# Substitutions in a nanobody against a DUF4224 protein

The target is a DUF4224 domain-containing protein from Comamonadaceae.

Target sequence: MSEYLSNAELHQLTGYARSAEQTAWLKFRSIPHKQDGSRVIVSRVHVQSWLEGKPVLARAGMNVAAIR

Starting nanobody, numbered sequentially rather than by an antibody scheme: QVQLVESGGGLVQAGGSLRLSCAASGLLLSAAIVAWFRRAPGKEREFVAAIRWYNGRTYYADSVKGRFTISRDHAKNTVSLQMNSLRPEDTAVYYCAARNLLRAGSIGSPESYDYWGQGTRVTVSA

Co-folded model of the target and the binder:
Amino acid sequence: MSEYLSNAELHQLTGYARSAEQTAWLKFRSIPHKQDGSRVIVSRVHVQSWLEGKPVLARAGMNVAAIR
Amino acid sequence: QVQLVESGGGLVQAGGSLRLSCAASGLLLSAAIVAWFRRAPGKEREFVAAIRWYNGRTYYADSVKGRFTISRDHAKNTVSLQMNSLRPEDTAVYYCAARNLLRAGSIGSPESYDYWGQGTRVTVSA
């Protein structure tokens, strides 16, 4: 399972195909994301947390990657 | 591309059981509601059951409550419908369908579902 949503999955989530509209959709909902050219990068974990009504922190995934 | 593939249909005697399975690919399951609908000969599609993937919350038509159980399998990306105490009136083609949980519309309305499988036939003999 990819760590990030594919373009097709992001289209399914937001209902938009264009990155500007996807970014606006995510920003309005405070879902962490980054733009890399025409691609919008969104974590599956952040989308899951948002759906559950849990806090969604931009650095939470980075802290998880540092687990030792 | 989203694909939903049903399996497990067949012929069974009244009082028997069947388990249907719906395999999903290309679908963002975490944001999905997956449902079973059925169509009996000469009738329109009828809601049977639905599950919200991310938290497992289930919904059932009154006609199947207590007899049917919808469930999910995270490892296989499948949704199953366990059908017990089958009756002749359960005879139908059963369809797996999926929608985005954020979409407007009733969970029981076929028009609110964007993706559909081909259907699997269930025949319950007296």
């Amino acid at each position: 399972m990819s760590e990030y949503l594919s373009n097709a999955e992001l289209h399914q989530l937001t209902g938009y195909a264009r990155s500007a509209e996807q970014t606006a959709w995510l920003k309005f909902r405070s879902i962490p994301h980054k733009q890399d050219g025409s691609r919008v990068i969104v974590s599956r974990v952040h989308v899951q947390s948002w759906l559950e009504g849990k806090p969604v922190l931009a650095r939470a995934g980075m802290n998880v990657a540092a687990i030792r | 591309q989203v694909q939903l593939v049903e399996s497990g249909g067949g012929l069974v005697q009244a009082g028997g059981s069947l388990r249907l399975s719906c395999a999903a690919s290309g679908l963002l399951l975490s944001a999905a509601i997956v449902a079973w609908f059925r169509r009996a000969p000469g009738k329109e599609r009828e809601f049977v059951a639905a599950i919200r993937w991310y938290n497992g919350r289930t919904y059932y038509a009154d006609s199947v409550k207590g007899r049917f159980t919808i469930s999910r399998d995270h490892a296989k990306n499948t949704v199953s419908l366990q059908m017990n105490s089958l009756r002749p009136e359960d005879t139908a083609v059963y369809y797996c369908a999926a929608r985005n949980l954020l979409r407007a519309g009733s969970i029981g309305s076929p028009e609110s579902y964007d993706y559909w499988g081909q259907g699997t036939r269930v025949t319950v003999s007296a």

All structures and binding effects here are computed estimates that await experimental confirmation.

## Trial 1: L102T

Problem: The binder's L102, in CDR3, rests against target W25 and W50. Is L102T predicted to improve binding, or is it a liability?

Solution: Neither; it looks neutral, and the starting design remains the baseline. Threonine is smaller and more polar than leucine, but the variant's placement is uncertain, so contacts cannot explain the tolerance.

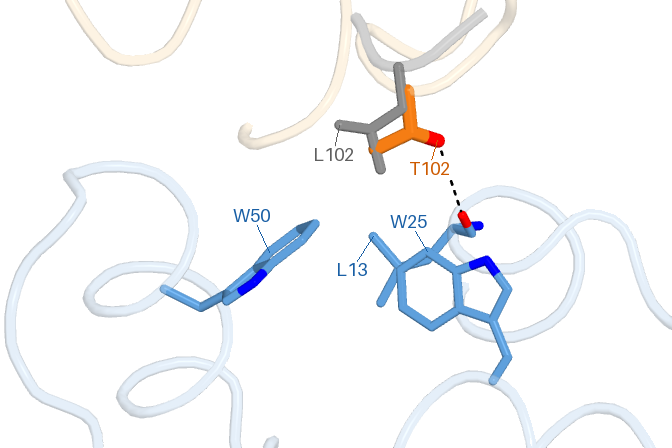
L102T beside target L13, W25 and W50, with the old side chain gray, the new one orange and target residues blue. Dashes in these pictures mark polar contacts in a single prediction; the discussion ignores those that don't recur across predictions.

## Trial 2: L27Y

Problem: In CDR1, L27 only grazes target Q12. Should we expect the L27Y variant to keep, gain or lose binding?

Solution: It is likely to lose binding, so leucine stays. No reliable bound arrangement emerges. The bulky ring may disturb the loop, where binder G26 and L28 make backbone hydrogen bonds to target Q12.

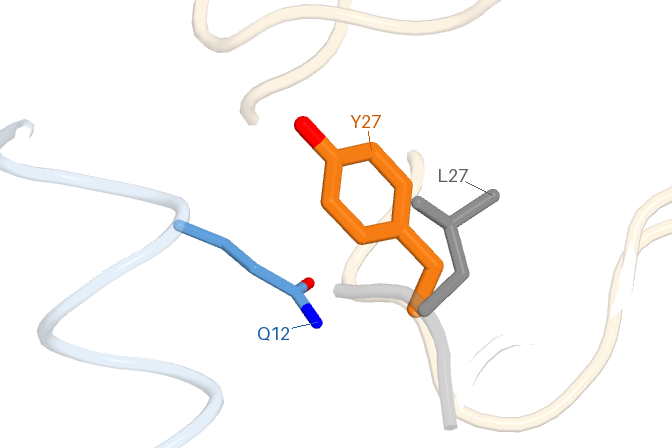
L27Y beside target Q12.

## Trial 3: L102V and A104S

Problem: In CDR3, L102 lies against target W25 and W50, while A104 has no lasting target contact. What do L102V and A104S together do to binding?

Solution: They weaken predicted binding and are dropped. The modelled complex is uncertain. Valine may reach the tryptophans poorly, or serine may alter the loop.

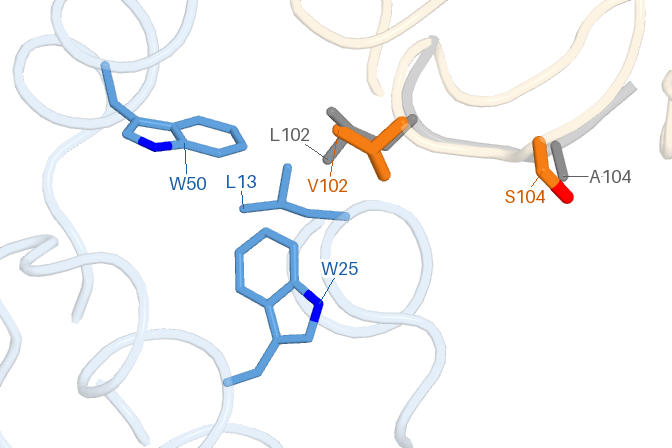
L102V and A104S with target L13, W25 and W50.

## Trial 4: N100V and L101F

Problem: CDR3's N100 hydrogen-bonds to the target backbone at Q12 and L13, and its neighbor L101 leans on target L51. Do N100V and L101F make the association less stable?

Solution: Yes, the predicted association is less stable, and the baseline stands. The new contacts are unclear. Valine's side chain cannot form hydrogen bonds, though the larger phenylalanine could also be responsible.

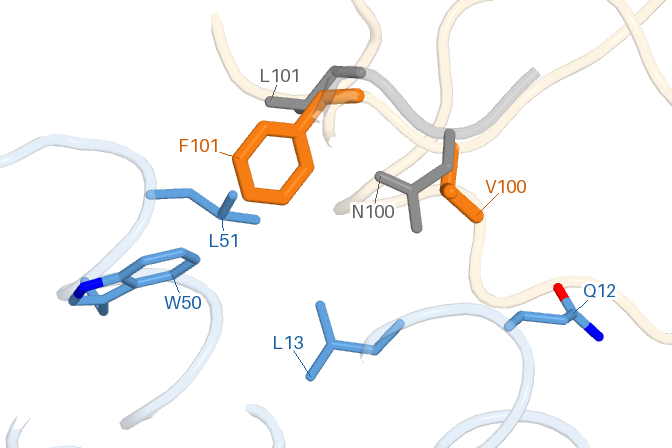
N100V and L101F laid onto the earlier design's pose, with target Q12, L13, W50 and L51.

## Trial 5: A104P

Problem: CDR3's A104 makes no consistent contact with the target. If A104P goes into the binder, is the complex more or less stable?

Solution: It is predicted to be far more stable, and A104P enters the baseline. Proline makes no steady contact either, but binder R103 gains hydrogen bonds to the backbone of target Q12 and L13. Meanwhile, binder N100 loses its bond to target L13, and binder L101 leaves target L51. Proline restricts backbone rotation, so it may hold CDR3 in a shape that suits the target.

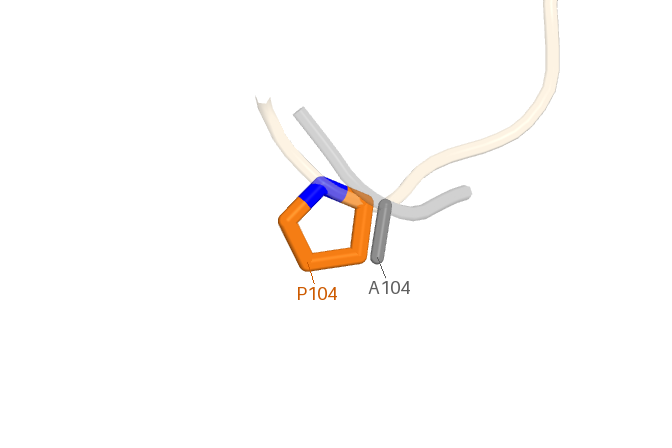
A104P, with no target residue close enough to be drawn.

## Trial 6: L27H and R103Q

Problem: Binder L27 brushes target E9 and Q12, while binder R103 hydrogen-bonds to the backbone of target Q12, L13 and T14. Is the variant with L27H and R103Q a stronger binder than the baseline?

Solution: No, it is predicted to be much weaker and is set aside. Its placement is unresolved. Glutamine lacks arginine's reach and charge, but histidine may contribute to the loss too.

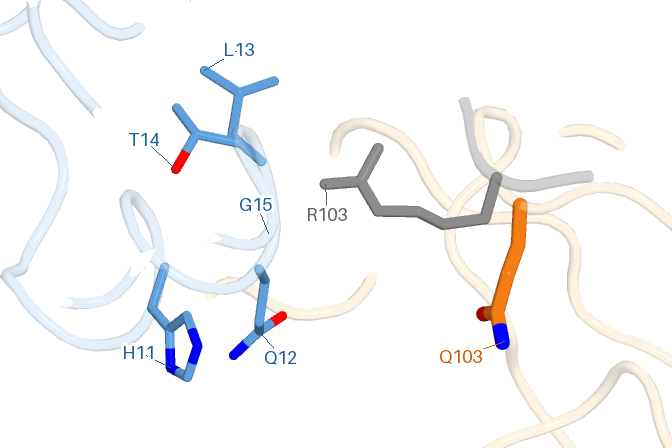
R103Q laid onto the earlier design's pose, with target H11 through G15.

## Trial 7: N100I

Problem: Binder N100 still hydrogen-bonds to the backbone of target Q12. Does N100I improve predicted binding, or is it a liability?

Solution: It's a serious liability, so asparagine stays. No dependable complex emerges. A plausible cost is the missing amide, since isoleucine's hydrocarbon side chain offers the target backbone no polar partner.

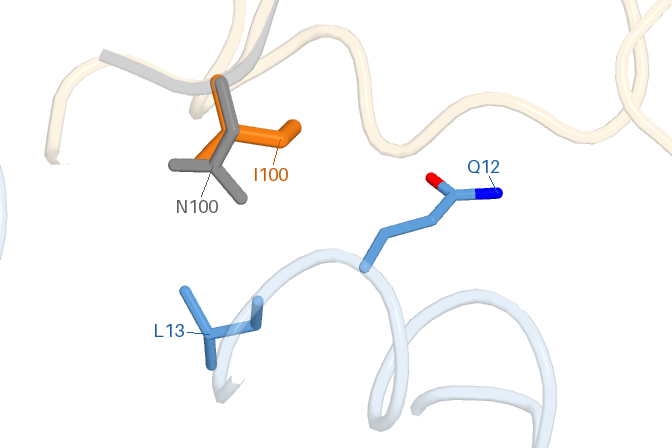
N100I beside target Q12 and L13.

## Trial 8: A31Y

Problem: CDR1's A31 lightly touches target L13 and L51. Is the A31Y variant expected to keep, gain or lose binding?

Solution: It is likely to lose a great deal, and the baseline is unchanged. Tyrosine may be too large or polar for the space by these leucines, although there is no trustworthy pose to confirm that.

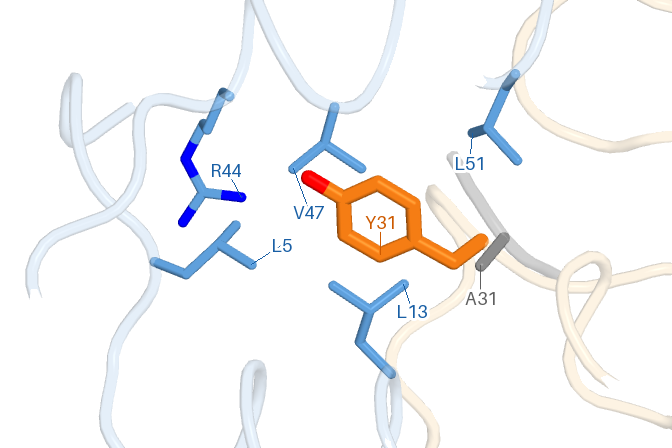
A31Y with target L5, L13, R44, V47 and L51.

## Trial 9: L28I and S30L

Problem: In CDR1, L28 nestles against target L5, E9, Q12 and L13, and its backbone hydrogen-bonds to Q12. Binder S30 skims target V47, Q48 and L51. What do L28I and S30L do to binding?

Solution: They sharply weaken predicted binding, and the pair is discarded. The bound geometry is uncertain. Isoleucine branches closer to the backbone and may spoil leucine's close fit, but this trial cannot separate the substitutions.

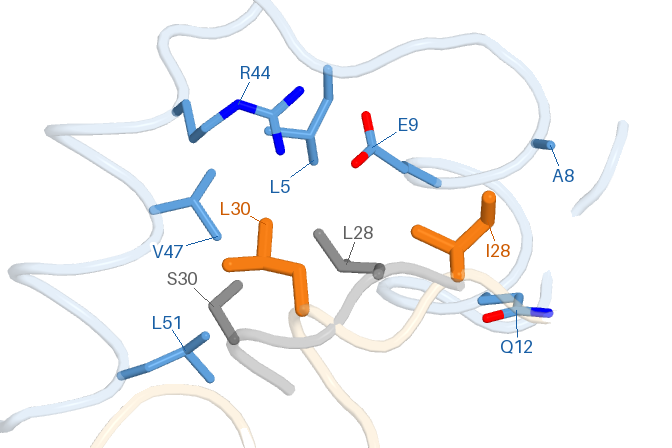
L28I and S30L with target L5, A8, E9, Q12, R44, V47 and L51.

## Trial 10: R103V

Problem: Binder R103 forms hydrogen bonds with the backbone of target Q12, L13 and T14. Does R103V make the association less stable?

Solution: Yes, the computed association is far less stable, so arginine remains. The variant cannot be placed reliably. Short, nonpolar valine presumably cannot replace a long side chain that donates hydrogen bonds.

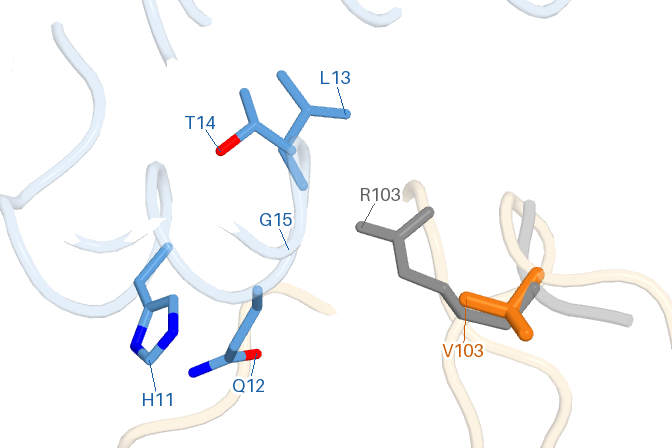
R103V laid onto the earlier design's pose, with target H11 through G15.

## Trial 11: S30L

Problem: Binder S30 has only faint contact with target V47, Q48 and L51. If S30L goes in alone, is the complex more or less stable?

Solution: It is predicted to be more stable, and S30L joins A104P in the baseline. Leucine settles against target R44, V47 and Q48, probably covering nonpolar parts of the helix that serine leaves exposed. This points to L28I, alone or in combination, as the trouble in trial 9.

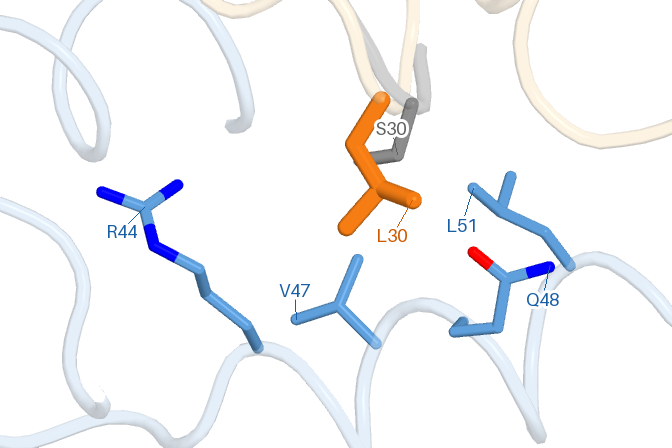
S30L beside target R44, V47, Q48 and L51.

## Trial 12: N100I on the S30L baseline

Problem: In this baseline, binder N100 keeps its hydrogen bond to the backbone of target Q12. Is the N100I variant a stronger binder here?

Solution: No, it is predicted to be weaker and is again dropped. Isoleucine touches target Q12 without the hydrogen bond. Binder L101 regains target L51, but binder L28 loses its packing against target Q12, and binder R103 its bond to target L13. Nonpolar contact seems a poor substitute for the amide.

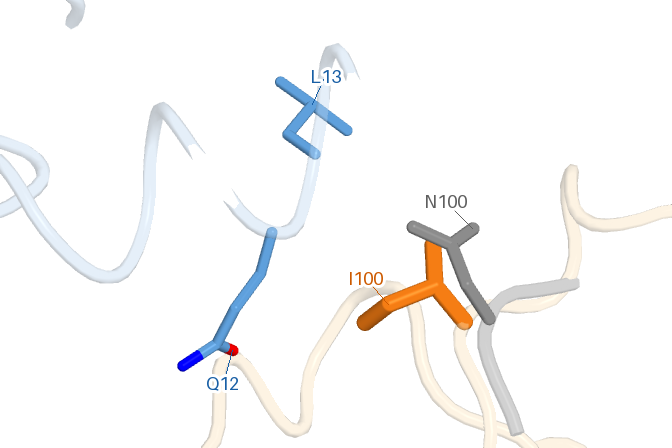
N100I with target Q12 and L13.

## Trial 13: L27W and Y54T

Problem: Binder L27 grazes target E9 and Q12. CDR2's Y54 lies against target L51 and E52, hydrogen-bonds to L51's backbone, and bonds through its own backbone to target Q48. Do L27W and Y54T improve binding, or are they a liability?

Solution: They are a major predicted liability, and neither is kept. No clear binding mode emerges. Threonine probably cannot span tyrosine's contacts, and tryptophan may crowd CDR1.

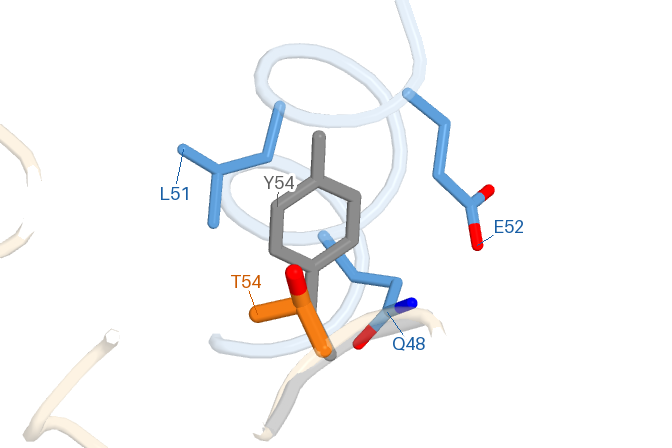
Y54T laid onto the earlier design's pose, with target Q48, L51 and E52.

## Trial 14: A31I and D114S

Problem: Binder A31 now just brushes target L13, and CDR3's D114 has no persistent target contact. Should we expect the variant with A31I and D114S to keep, gain or lose binding?

Solution: It is likely to gain binding, and both substitutions enter the baseline. Binder I31 fits against target L13 and L51, while binder S114 still lacks steady contact. Binder R103 loses its bonds to target Q12 and L13. Isoleucine, nonpolar and smaller than tyrosine, plausibly suits these leucines, but removing aspartate's charge may also matter.

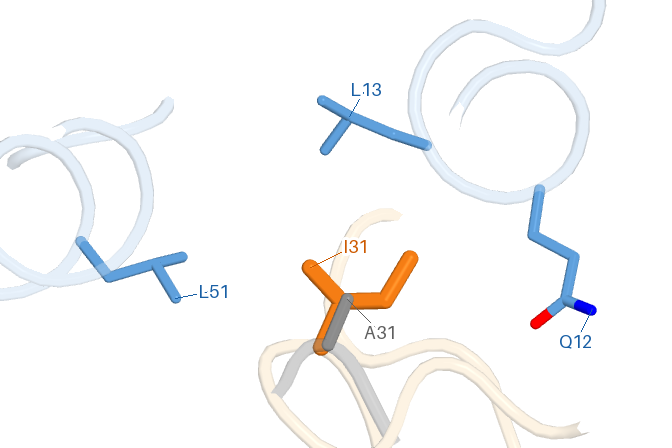
A31I beside target Q12, L13 and L51.

## Trial 15: Y54K

Problem: Binder Y54 covers target L51 and E52 and shares hydrogen bonds with target Q48 and L51. What does Y54K do to binding?

Solution: It greatly weakens predicted binding, so tyrosine stays. Lysine rests only against target Q48 and loses tyrosine's hydrogen bonds, though binder R103 regains its bond to target L13. Even near the target's acidic E52, a broad ring with a hydroxyl appears more useful than a flexible positive charge.

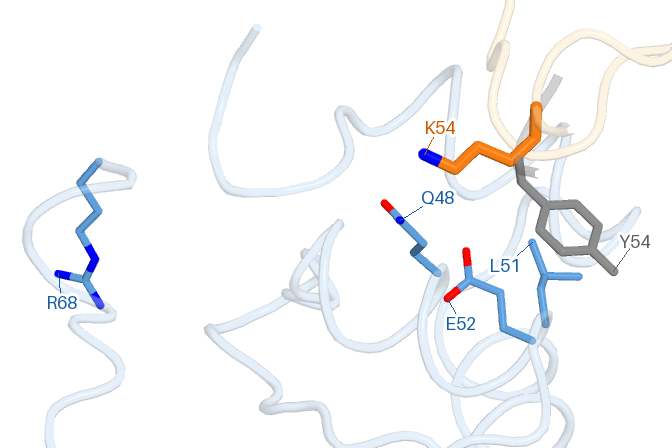
Y54K with target Q48, L51, E52 and R68.

## Trial 16: G26N

Problem: CDR1's G26 hydrogen-bonds through its backbone to target Q12. Does G26N make the association less stable?

Solution: No, predicted stability is about the same, and the baseline keeps glycine. Asparagine makes the same bond, probably because that contact needs only the main chain.

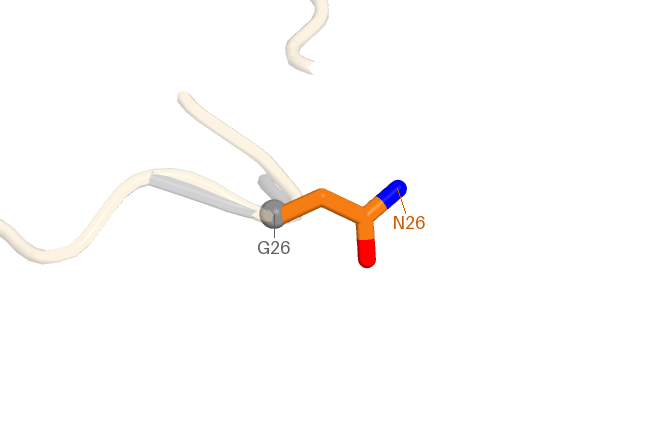
G26N, with no target residue near enough to be drawn.

## Trial 17: L102P

Problem: Binder L102 sits against target W25 and W50, and its backbone now hydrogen-bonds to target R68. If L102P goes in, is the complex more or less stable?

Solution: The modelled complex is far less stable, so leucine remains. Proline retains only target W25. Binder L30 shifts from target R44 toward L51, and binder Y54 loses its bond to target Q48. Threonine's earlier tolerance here, albeit in a different baseline, suggests that proline's backbone constraint matters more than its size.

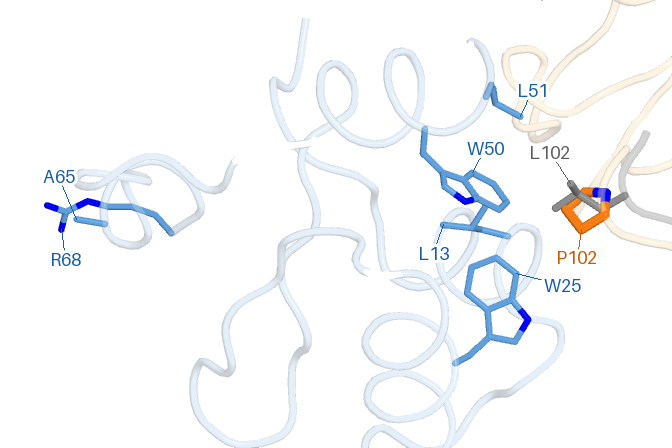
L102P with target L13, W25, W50, L51, A65 and R68.

## Trial 18: L30Y

Problem: Binder L30 lies along target R44, V47 and Q48. Is the L30Y variant a stronger binder than the baseline?

Solution: No, it is predicted to be weaker and is not kept. Tyrosine reaches target Q48, L51 and E52, hydrogen-bonding to E52, and binder L101 and R103 recover earlier contacts. However, binder L28 loses packing against target L5 and Q12, and binder I31 leaves target L51. The disrupted CDR1 fit seems to outweigh the gains.

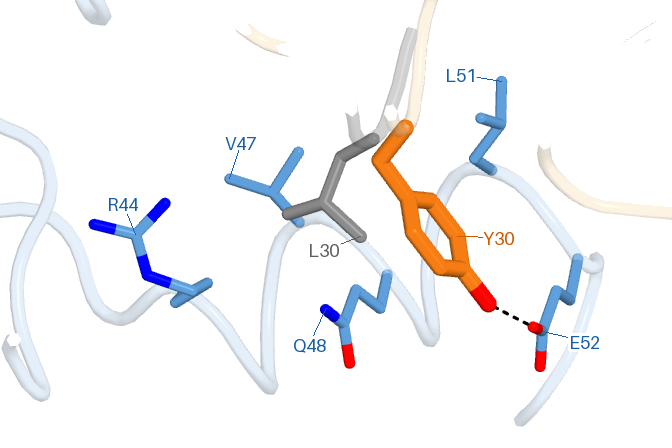
L30Y with target R44, V47, Q48, L51 and E52.

## The resulting design

The best design carries S30L, A31I, A104P and D114S. It is predicted to bind far better than the starting nanobody, with a confidently modelled interface.

Final sequence: QVQLVESGGGLVQAGGSLRLSCAASGLLLLIAIVAWFRRAPGKEREFVAAIRWYNGRTYYADSVKGRFTISRDHAKNTVSLQMNSLRPEDTAVYYCAARNLLRPGSIGSPESYSYWGQGTRVTVSA

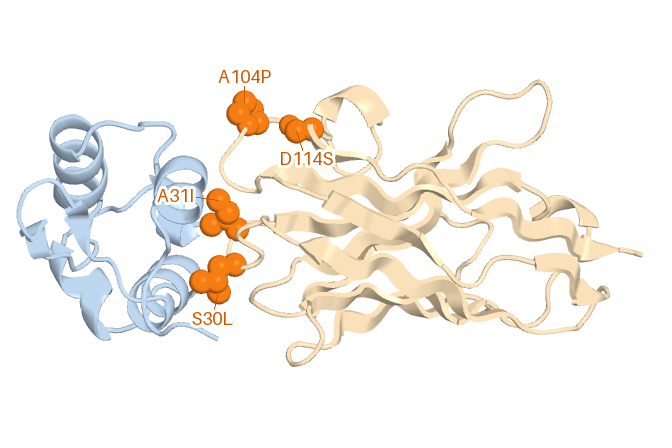
The whole final complex, with the target pale blue, the binder pale orange and side chains that differ from the start as orange spheres.

## What this target wants from a binder

The predictions favor medium-sized aliphatic side chains in CDR1. Binder L28 meets target L5, E9, Q12 and L13, binder L30 meets target R44, V47 and Q48, and binder I31 bridges target L13 and L51. The backbone at binder positions 26 and 28 adds hydrogen bonds to target Q12. In CDR2, they favor tyrosine at 54, which combines packing with hydrogen bonding.

In CDR3, they favor asparagine at 100, arginine at 103 and proline at 104. None is among the main final contacts, so they may act partly through loop shape. Binder L102 covers target W25 and W50, with its backbone bonding to target R68.

The predictions argue against tyrosine at binder positions 27, 30 and 31, isoleucine at 100 and probably 28, lysine at 54, proline at 102 and valine at 103.